The target is a bacterial nucleotidyltransferase domain-containing protein, and the sequence used here may be a single domain of it. Its binding site combines an acidic stretch of loops with hydrophobic side chains from neighbouring helices and strands. The binder is a nanobody of 115 residues.

Target sequence: MKIHGATKTELNKILKRVIDAYQPEKIILFGSYAYGKPDSDSDLDLLIIKKTSDRFIDRWINIRQIVSDPKRSIPFDPIVLTPEEIEERLAMGDQFVEEIIKKGEVLYAA

Starting nanobody: EVQLVESGGGLVQAGESLRLSCAASGSIFRIYEWGWYRQPPGKQREGVAAIFKYGFIEYAESVKGRFAISKANAKNTVYLQMNSLRPEDTAVYYCKVLRRDTDYWGQGTQVTVSS

Computed backbone of the complex, before any changes:
């Protein structure tokens, strides 16, 4: 984990809001902050695993409303997948999802 | 800032096709979503199709199998291919990008489908 200072403060705020309001199964940090070389322009990349029947776009809208903060300057792009969608992608050999599962940092598990 | 210009709207007959384009300019890095939304007459704006960062794509149920979203990264342009158009597809179609935490909207392009 390569998260410090103001970025860690923002991550903790996002985590608290998501856990409290959305109650996901798991949250995984990926990308440069988890296994890359982060800099001041790096995205805060989170995979949120949640059992839901909601459409993909509605999950994203919900998370955005939950963590809405007009003062946030750190780029944030949540991805919400169901456990079944994770399994499907892994069965198809989706390298992006494989990398997150293999190398990502679990920040929360229910 | 991001500027978006939609084009390709028009008047067509039911069953015909149209292709909408949305060209993005300005600060176009870190775009998390390229989306098409529409506002039918007298109704709320609704999502139609989106490409998310990392290649995830989603369609509204009412357009699945008829509409296809695609992106030409070299041109910073997103397309919506609309096939088998119906009168209920009549709406102003808007392009949207989500850059960082900010939504940027185009001015919209009218699509009118007559029976």
């Amino acid at each position: 984990m390569k998260i410090h200072g103001a970025t860690k403060t923002e991550l903790n705020k996002i985590l608290k809001r998501v856990i409290d309001a959305y109650q996901p199964e798991k949250i995984i940090l990926f990308g440069s902050y988890a296994y890359g070389k982060p800099d001041s322009d790096s995205d805060l990349d989170l995979l949120i695993i949640k059992k839901t029947s909601d459409r993909f776009i509605d999950r994203w809208i919900n998370i955005r409303q939950i963590v809405s903060d007009p003062k946030r300057s750190i780029p944030f792009d949540p991805i919400v997948l169901t456990p079944e969608e994770i399994e499907e992608r892994l069965a198809m050999g989706d390298q992006f999802v494989e990398e997150i599962i293999k190398k990502g940092e679990v920040l929360y598990a229910a | 800032e991001v500027q978006l210009v939609e084009s390709g709207g028009g008047l067509v007959q039911a069953g015909e096709s149209l292709r909408l384009s949305c060209a993005a300019s300005g600060s176009i890095f870190r775009i998390y979503e390229w989306g098409w939304y529409r506002q039918p007459p007298g109704k709320q704006r609704e999502g139609v199709a989106a490409i998310f960062k990392y290649g995830f794509i989603e369609y509204a149920e009412s357009v699945k199998g008829r509409f296809a979203i695609s992106k030409a990264n070299a041109k910073n342009t997103v397309y919506l291919q609309m096939n088998s158009l119906r009168p209920e597809d009549t709406a102003v179609y808007y392009c949207k990008v989500l850059r960082r935490d900010t939504d940027y909207w185009g001015q919209g392009t009218q699509v009118t489908v007559s029976s």

Residues are numbered sequentially along each chain, not by an antibody numbering scheme. All structures and binding changes described here come from a computational model that assesses predicted interfaces, and none has been measured.

In the starting design, CDR1 and K53 of CDR2 face the target's acidic region around D41, D43 and D77. The CDR2 aromatics F52, Y54 and F56 cover hydrophobic surface, and L98 of CDR3 rests on target W60. Both chains have an F56, so watch which is meant. Each mutant is built from the working design, the best one so far, and compared with it.

F56L, in CDR2, is predicted to weaken binding. The nanobody's phenylalanine lies against target F56, I79, L81, R89 and F96, a broad and mostly nonpolar surface. Leucine is also hydrophobic, but it is smaller and probably covers less of that surface. The mutant has no reliable modelled pose, so this explanation is tentative. The phenylalanine stays.

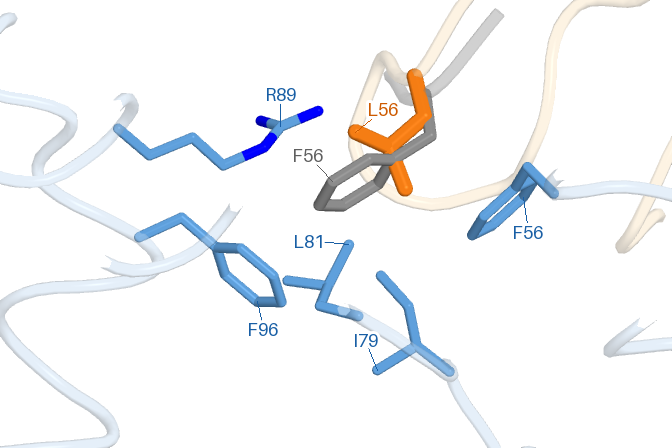
F56L is shown with the old side chain in gray, the new one in orange, and target F56, I79, L81, R89 and F96 in blue. Each close-up shows one of several predicted models, with close polar atoms joined by dashes; the text counts only contacts that most of the models share.

F52M, also in CDR2, gives a poorer predicted binder. The original ring sits against F56 and I57 on a target helix. A flexible methionine may be a weak substitute for a flat, rigid ring there, although the mutant's placement is too uncertain to show what it touches. F52 is retained.

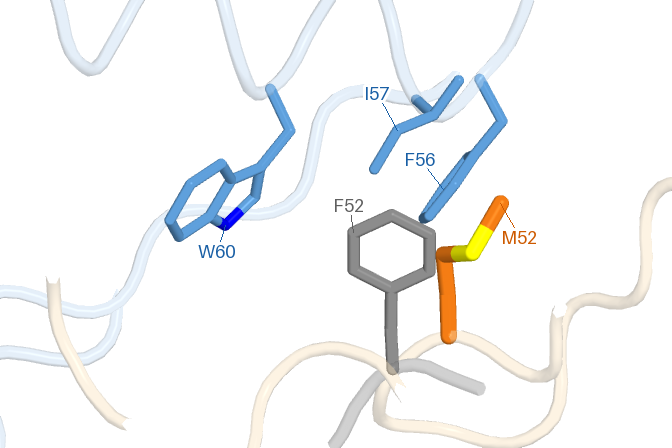
F52M is shown beside target F56, I57 and W60.

With K53R, predicted binding is improved. The CDR2 lysine forms a salt bridge with target D43 and lies against D77. Arginine keeps that bridge and extends the charge pairing to D45 and D77. Its guanidinium group spreads positive charge over a wide, flat end with several hydrogen-bond donors, which plausibly suits a cluster of carboxylates better than lysine's compact amino group. Elsewhere, nanobody R100 gains a backbone hydrogen bond to target R64. K53R enters the working design.

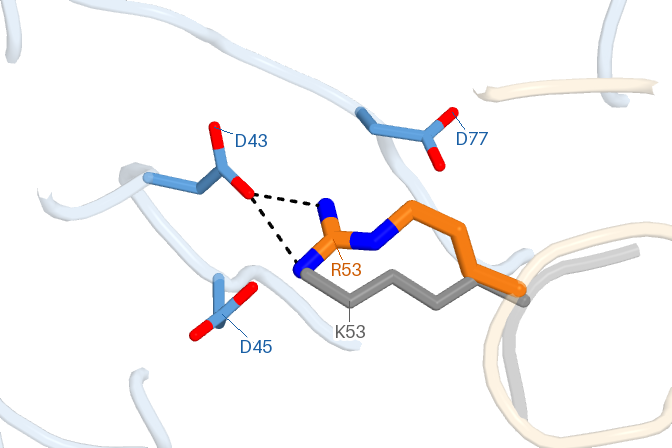
K53R is shown among target D43, D45 and D77.

Y54F is predicted to strengthen binding. This CDR2 tyrosine rests against target F30, I79 and F96 and makes a hydrogen bond to D45. Phenylalanine gives up that bond while keeping the ring contacts. A hydrogen bond has to repay the cost of taking its polar groups out of water, and this one may not do so, especially with nanobody R53 already pairing with D45. Y54F is carried forward alongside K53R.

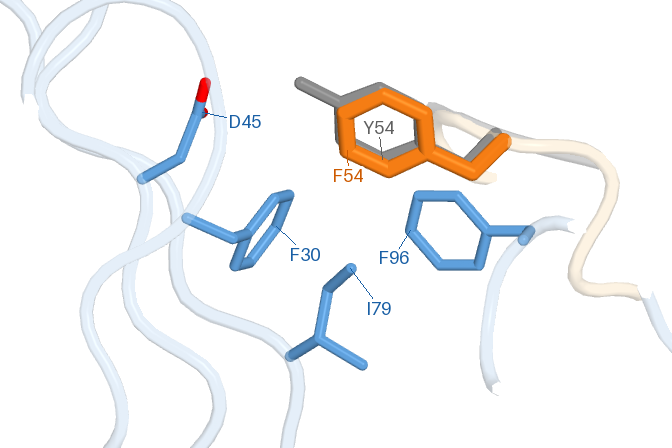
Y54F is shown with target F30, D45, I79 and F96.

E58F leaves predicted binding about unchanged. The glutamate, in CDR2, lies along target R55 and I57 and hydrogen-bonds to the backbone of target F56 and I57. Phenylalanine touches the same side chains but loses the hydrogen bonds. Perhaps added nonpolar contact roughly offsets the polar loss. With no clear gain, the working design keeps E58.

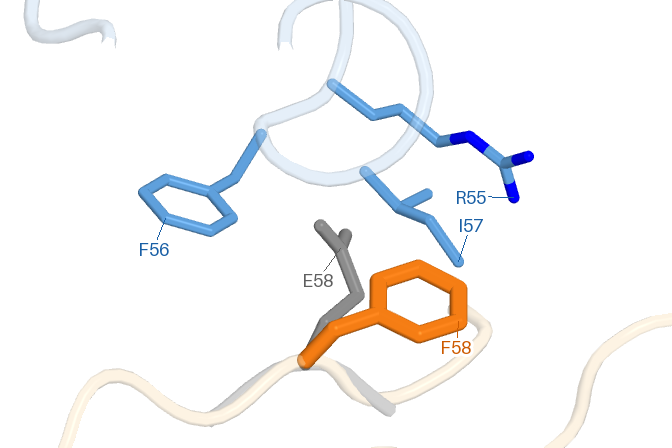
E58F is shown next to target R55, F56 and I57.

The predicted effect of Y32F, in CDR1, is strongly negative. The tyrosine hydrogen-bonds to target D43 and fits against D43, F76 and D77. Without its hydroxyl, the ring loses contact with D43 and F76 and touches W60 and D77 instead, while nanobody E58 picks up contact with target F56. The hydroxyl appears to anchor the ring by the acidic loop. This is the same chemical change as Y54F with the opposite result, so judge a hydroxyl by its surroundings. Y32 stays.

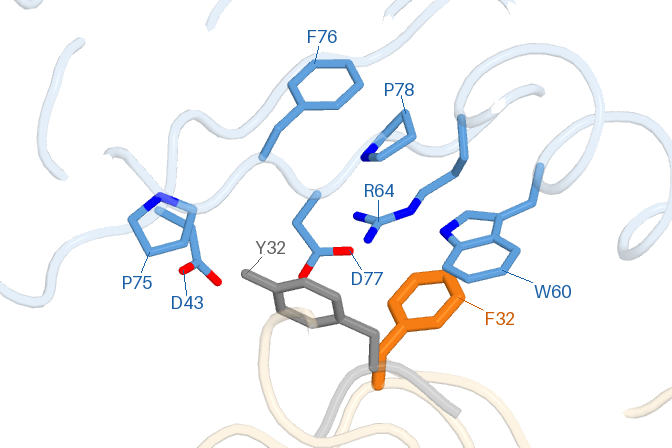
Y32F is shown with nearby target residues, including D43, W60, F76 and D77.

The F54N mutant is predicted to bind much more weakly. Asparagine replaces the ring that meets target F30, I79 and F96 with a small, polar amide. No dependable pose emerges, so its new contacts are unknown. Taken with Y54F, the result suggests that this position is valuable mainly for covering hydrophobic surface. The working design keeps F54.

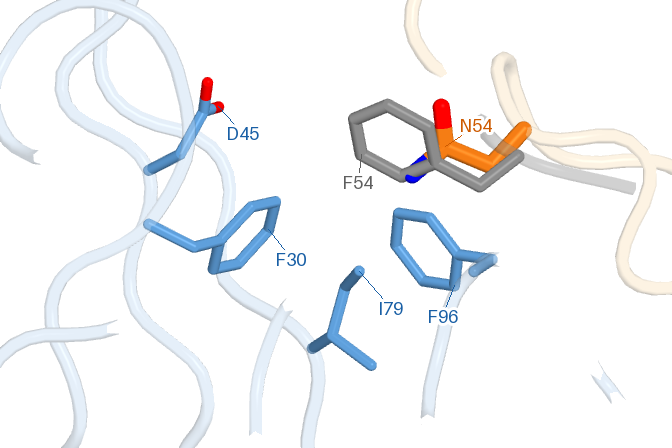
F54N is overlaid on the earlier design's pose, with target F30, D45, I79 and F96.

For F52W, predicted binding is sharply reduced. In the working design, the phenylalanine nestles against target F56, I57 and W60. Tryptophan is still aromatic, but its larger ring system may not fit that space. Because the model cannot place this mutant with confidence, crowding is only an inference. With methionine also disfavoured, shape seems to matter here as well as hydrophobicity, and F52 remains.

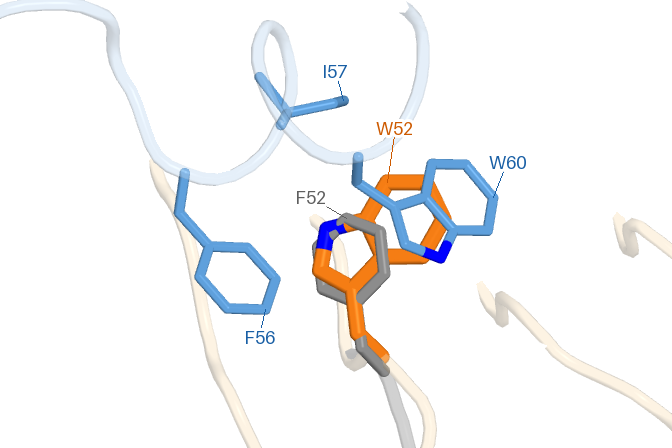
F52W is overlaid on the earlier design's pose, with target F56, I57 and W60.

E58D makes a much better predicted binder. Glutamate contacts target R55 and I57 and bonds to the nearby backbone, but does not pair its charge with R55. Aspartate forms that salt bridge and lies against target R55, F56 and I57. Being shorter by one methylene group, it seems to hold the carboxylate at a more useful distance. This also fits the neutral result for phenylalanine, which cannot make the bridge. Although nanobody L98 loses contact with target R64, E58D joins K53R and Y54F in the working design.

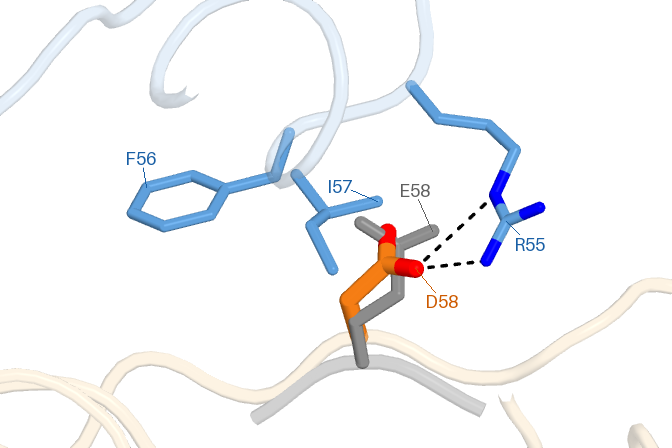
E58D is shown beside target R55, F56 and I57.

F56L, made now in this updated background, has a negative predicted effect. This time there is a pose to inspect. Leucine still reaches target F56 and I79, but loses the phenylalanine's contacts with L81, R89 and F96. That supports the earlier inference that the full ring is needed to span the patch. The mutation is again left out.

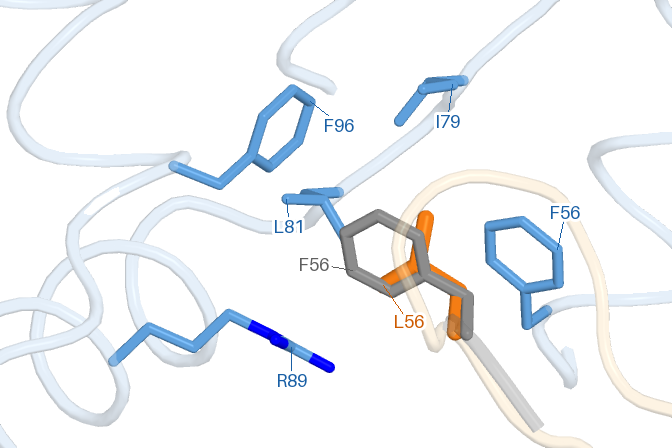
F56L is shown with target F56, I79, L81, R89 and F96.

Y32R+R100Y, which changes CDR1 and CDR3 together, is predicted to bind more weakly. R32 replaces the tyrosine's hydrogen bond to target D43 with a salt bridge, bonds to the backbone of F76 and still touches D77. However, it also brings its positive charge close to target R64. Y100 rests on target P75 and lacks the backbone hydrogen bond that R100 makes to R64. Meanwhile, nanobody R30 trades a salt bridge with target D41 for one with D39 and leaves P75. This mutant alone cannot say which mutation is responsible, and neither is kept.

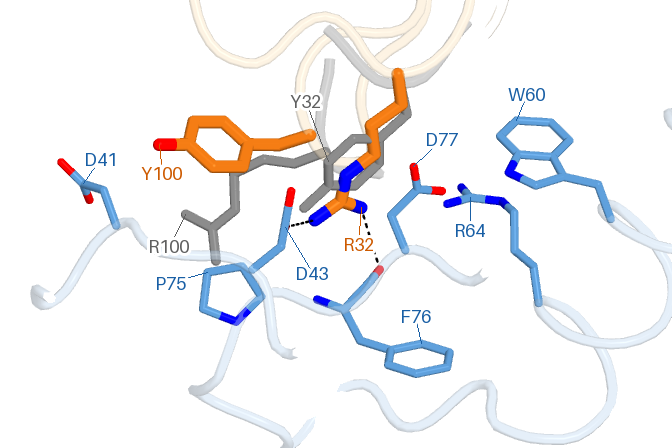
Y32R+R100Y is shown with target D41, D43, W60, R64, P75, F76 and D77.

Y32R on its own is predicted to weaken binding, so the preceding loss does not require R100Y. Arginine again pairs with target D43, bonds to the F76 backbone and touches D77, but it lacks the tyrosine's close packing against D43 and F76. Nanobody R30 also loses contact with target P75, and R100 loses its backbone bond to R64. A new salt bridge apparently does not make up for a well-seated ring and the neighbouring contacts. The tyrosine is kept.

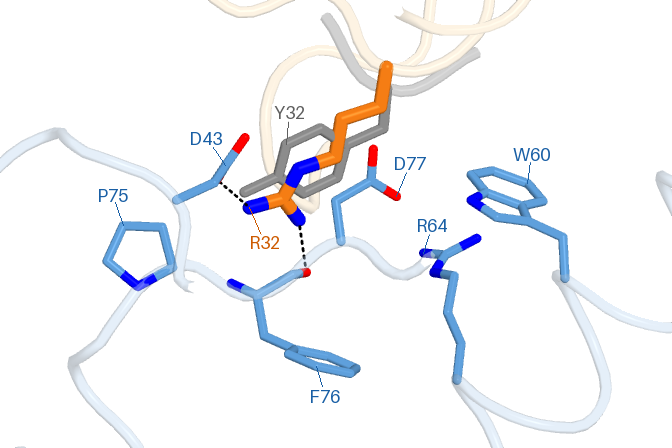
Y32R is shown with target D43, W60, R64, P75, F76 and D77.

R53N is a far poorer predicted binder. Arginine forms salt bridges with target D43, D45 and D77 and also bonds to the D77 backbone. The short, neutral asparagine manages only hydrogen bonding to D77, and nanobody Y32 loses its contact with target F76. Polarity alone seems insufficient for this acidic cluster, which probably calls for both reach and positive charge. R53 remains.

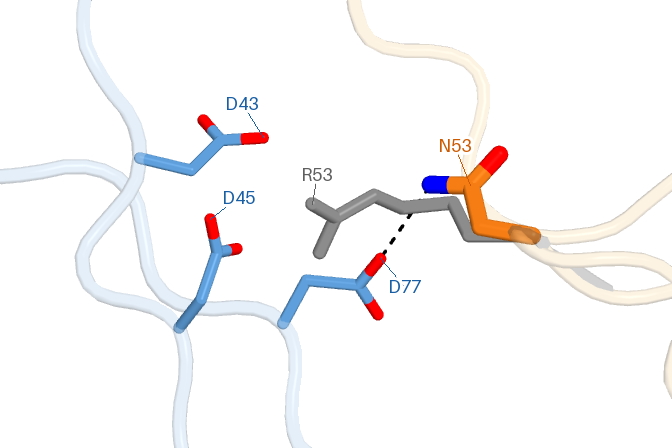
R53N is shown among target D43, D45 and D77.

With Y32R+E33M, both in CDR1, predicted binding is essentially unchanged. R32 pairs with target D43 and touches D77, with the like charge of R64 close by, and nanobody R100 loses its backbone bond to R64. M33 lies against target W60, as the glutamate does. Since Y32R alone is unfavourable in the same working design, E33M appears to compensate for it, perhaps because a nonpolar side chain suits the tryptophan better than a charged one. The pair brings no net gain and is not adopted.

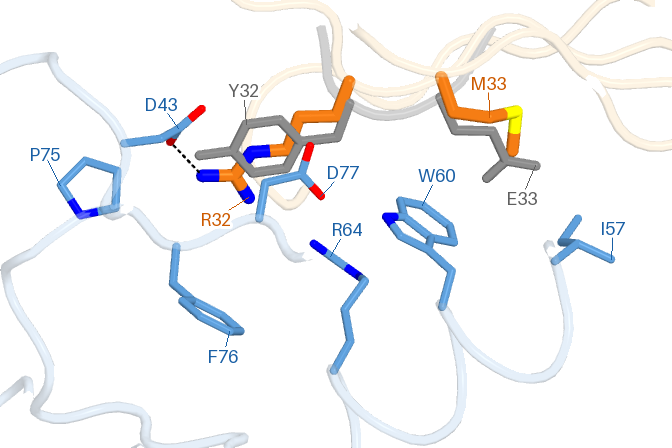
Y32R+E33M is shown with target D43, I57, W60, R64, P75, F76 and D77.

The predicted effect of E33M+L98V is positive. Both positions, one in CDR1 and one in CDR3, contact target W60 before and after the change, so the contacts say little about why. The pair removes a charge beside the tryptophan and puts a smaller, branched hydrophobic residue at position 98. Nanobody D101 also gains a salt bridge with target R72. The previous mutant hints that methionine helps, but L98V is never tested alone, so the gain belongs to the pair. Both mutations enter the working design.

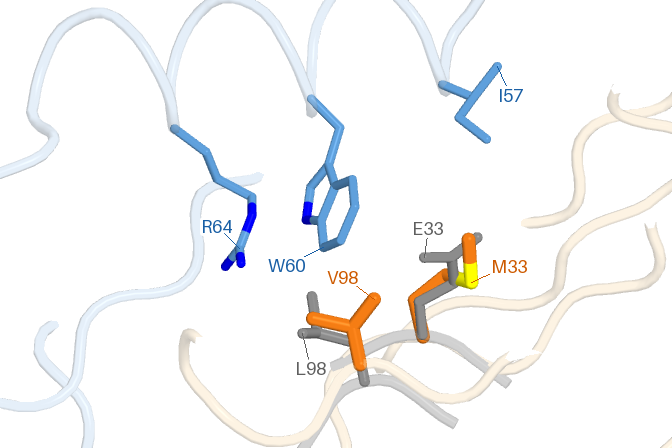
E33M+L98V is shown near target I57, W60 and R64.

R100E, in CDR3, makes no appreciable difference to predicted binding. Glutamate loses the arginine's contact with target P75 but keeps the backbone hydrogen bond to R64. A bond made through the backbone can survive a change of side chain, which may be why even a charge reversal is tolerated. The working design keeps R100.

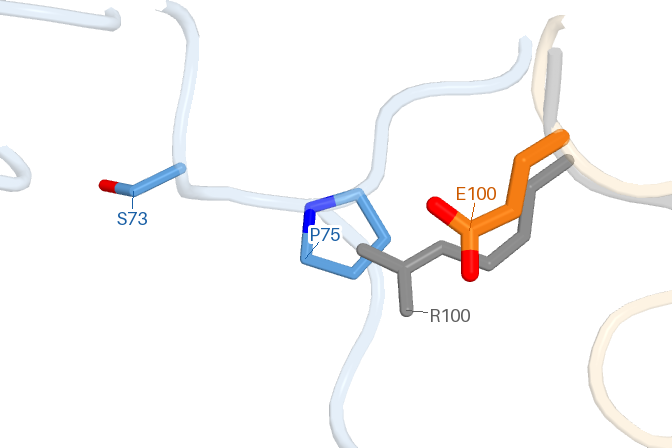
R100E is shown beside target S73 and P75.

Y32V+F52M is predicted to weaken binding greatly. V32 loses the tyrosine's hydrogen bond to target D43 and its contact with F76, touching W60 and D77 much as phenylalanine does at this position. M52 retains contact with target F56, I57 and W60. Nanobody M33 and A50 now touch target I57, while R53 loses its bond to the D77 backbone. Earlier mutants give reason to suspect both mutations, but their shares cannot be separated here. Neither is carried forward.

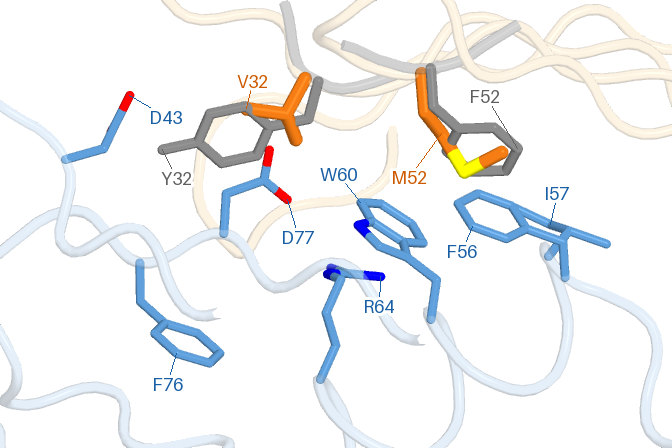
Y32V+F52M is shown with target D43, F56, I57, W60, R64, F76 and D77.

R53K, which restores the starting residue, reduces predicted binding. Lysine keeps salt bridges with target D43 and D45, but loses the arginine's bridge and backbone bond to D77, along with its packing against D43 and D77. The preference for arginine therefore holds in a changed background, suggesting that the shape of the charged group matters as well as its sign. R53 is retained.

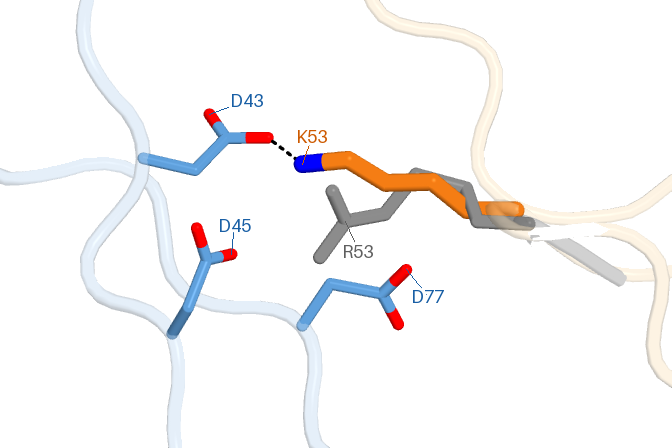
R53K is shown among target D43, D45 and D77.

The best design overall carries E33M+K53R+Y54F+E58D+L98V. It is predicted to bind much more tightly than the starting nanobody, and its interface is modelled with confidence.

Final nanobody: EVQLVESGGGLVQAGESLRLSCAASGSIFRIYMWGWYRQPPGKQREGVAAIFRFGFIDYAESVKGRFAISKANAKNTVYLQMNSLRPEDTAVYYCKVVRRDTDYWGQGTQVTVSS

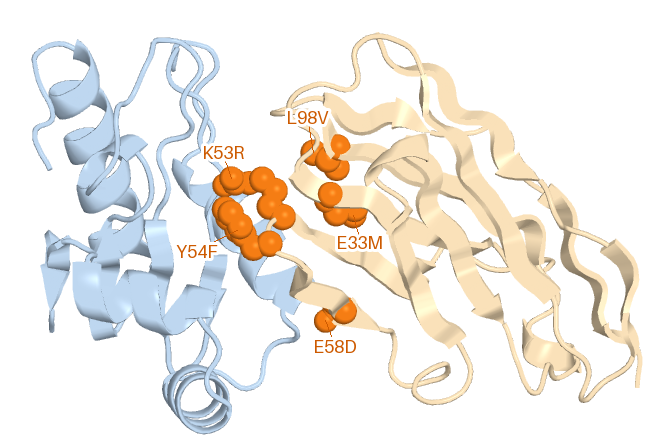
The whole final complex is shown with the target in pale blue, the nanobody in pale orange, and the side chains that differ from the start as orange spheres.

For this target, the predictions favour a binder that matches each part of the site separately. At the acidic region, they favour arginine at nanobody position 53, reaching target D43, D45 and D77, and tyrosine at 32, with its hydroxyl on D43. Across the hydrophobic surface, they favour phenylalanine at 52 against target F56, I57 and W60, at 54 against F30, I79 and F96, and at 56 spanning target F56, I79, L81, R89 and F96. A short acidic side chain at 58 suits target R55, and methionine at 33 together with valine at 98 suits W60. Nanobody R30 and D101 add salt bridges in the final model but are never varied, while position 100 tolerates a charge reversal.

The predictions argue against replacing Y32 with phenylalanine or arginine, using lysine or asparagine at 53, swapping F52 for methionine or tryptophan, putting polar groups at 54, or shrinking the ring at 56 to leucine. They favour charged and polar groups where these meet a well-placed partner, and closely fitting phenylalanine rings over the hydrophobic patch.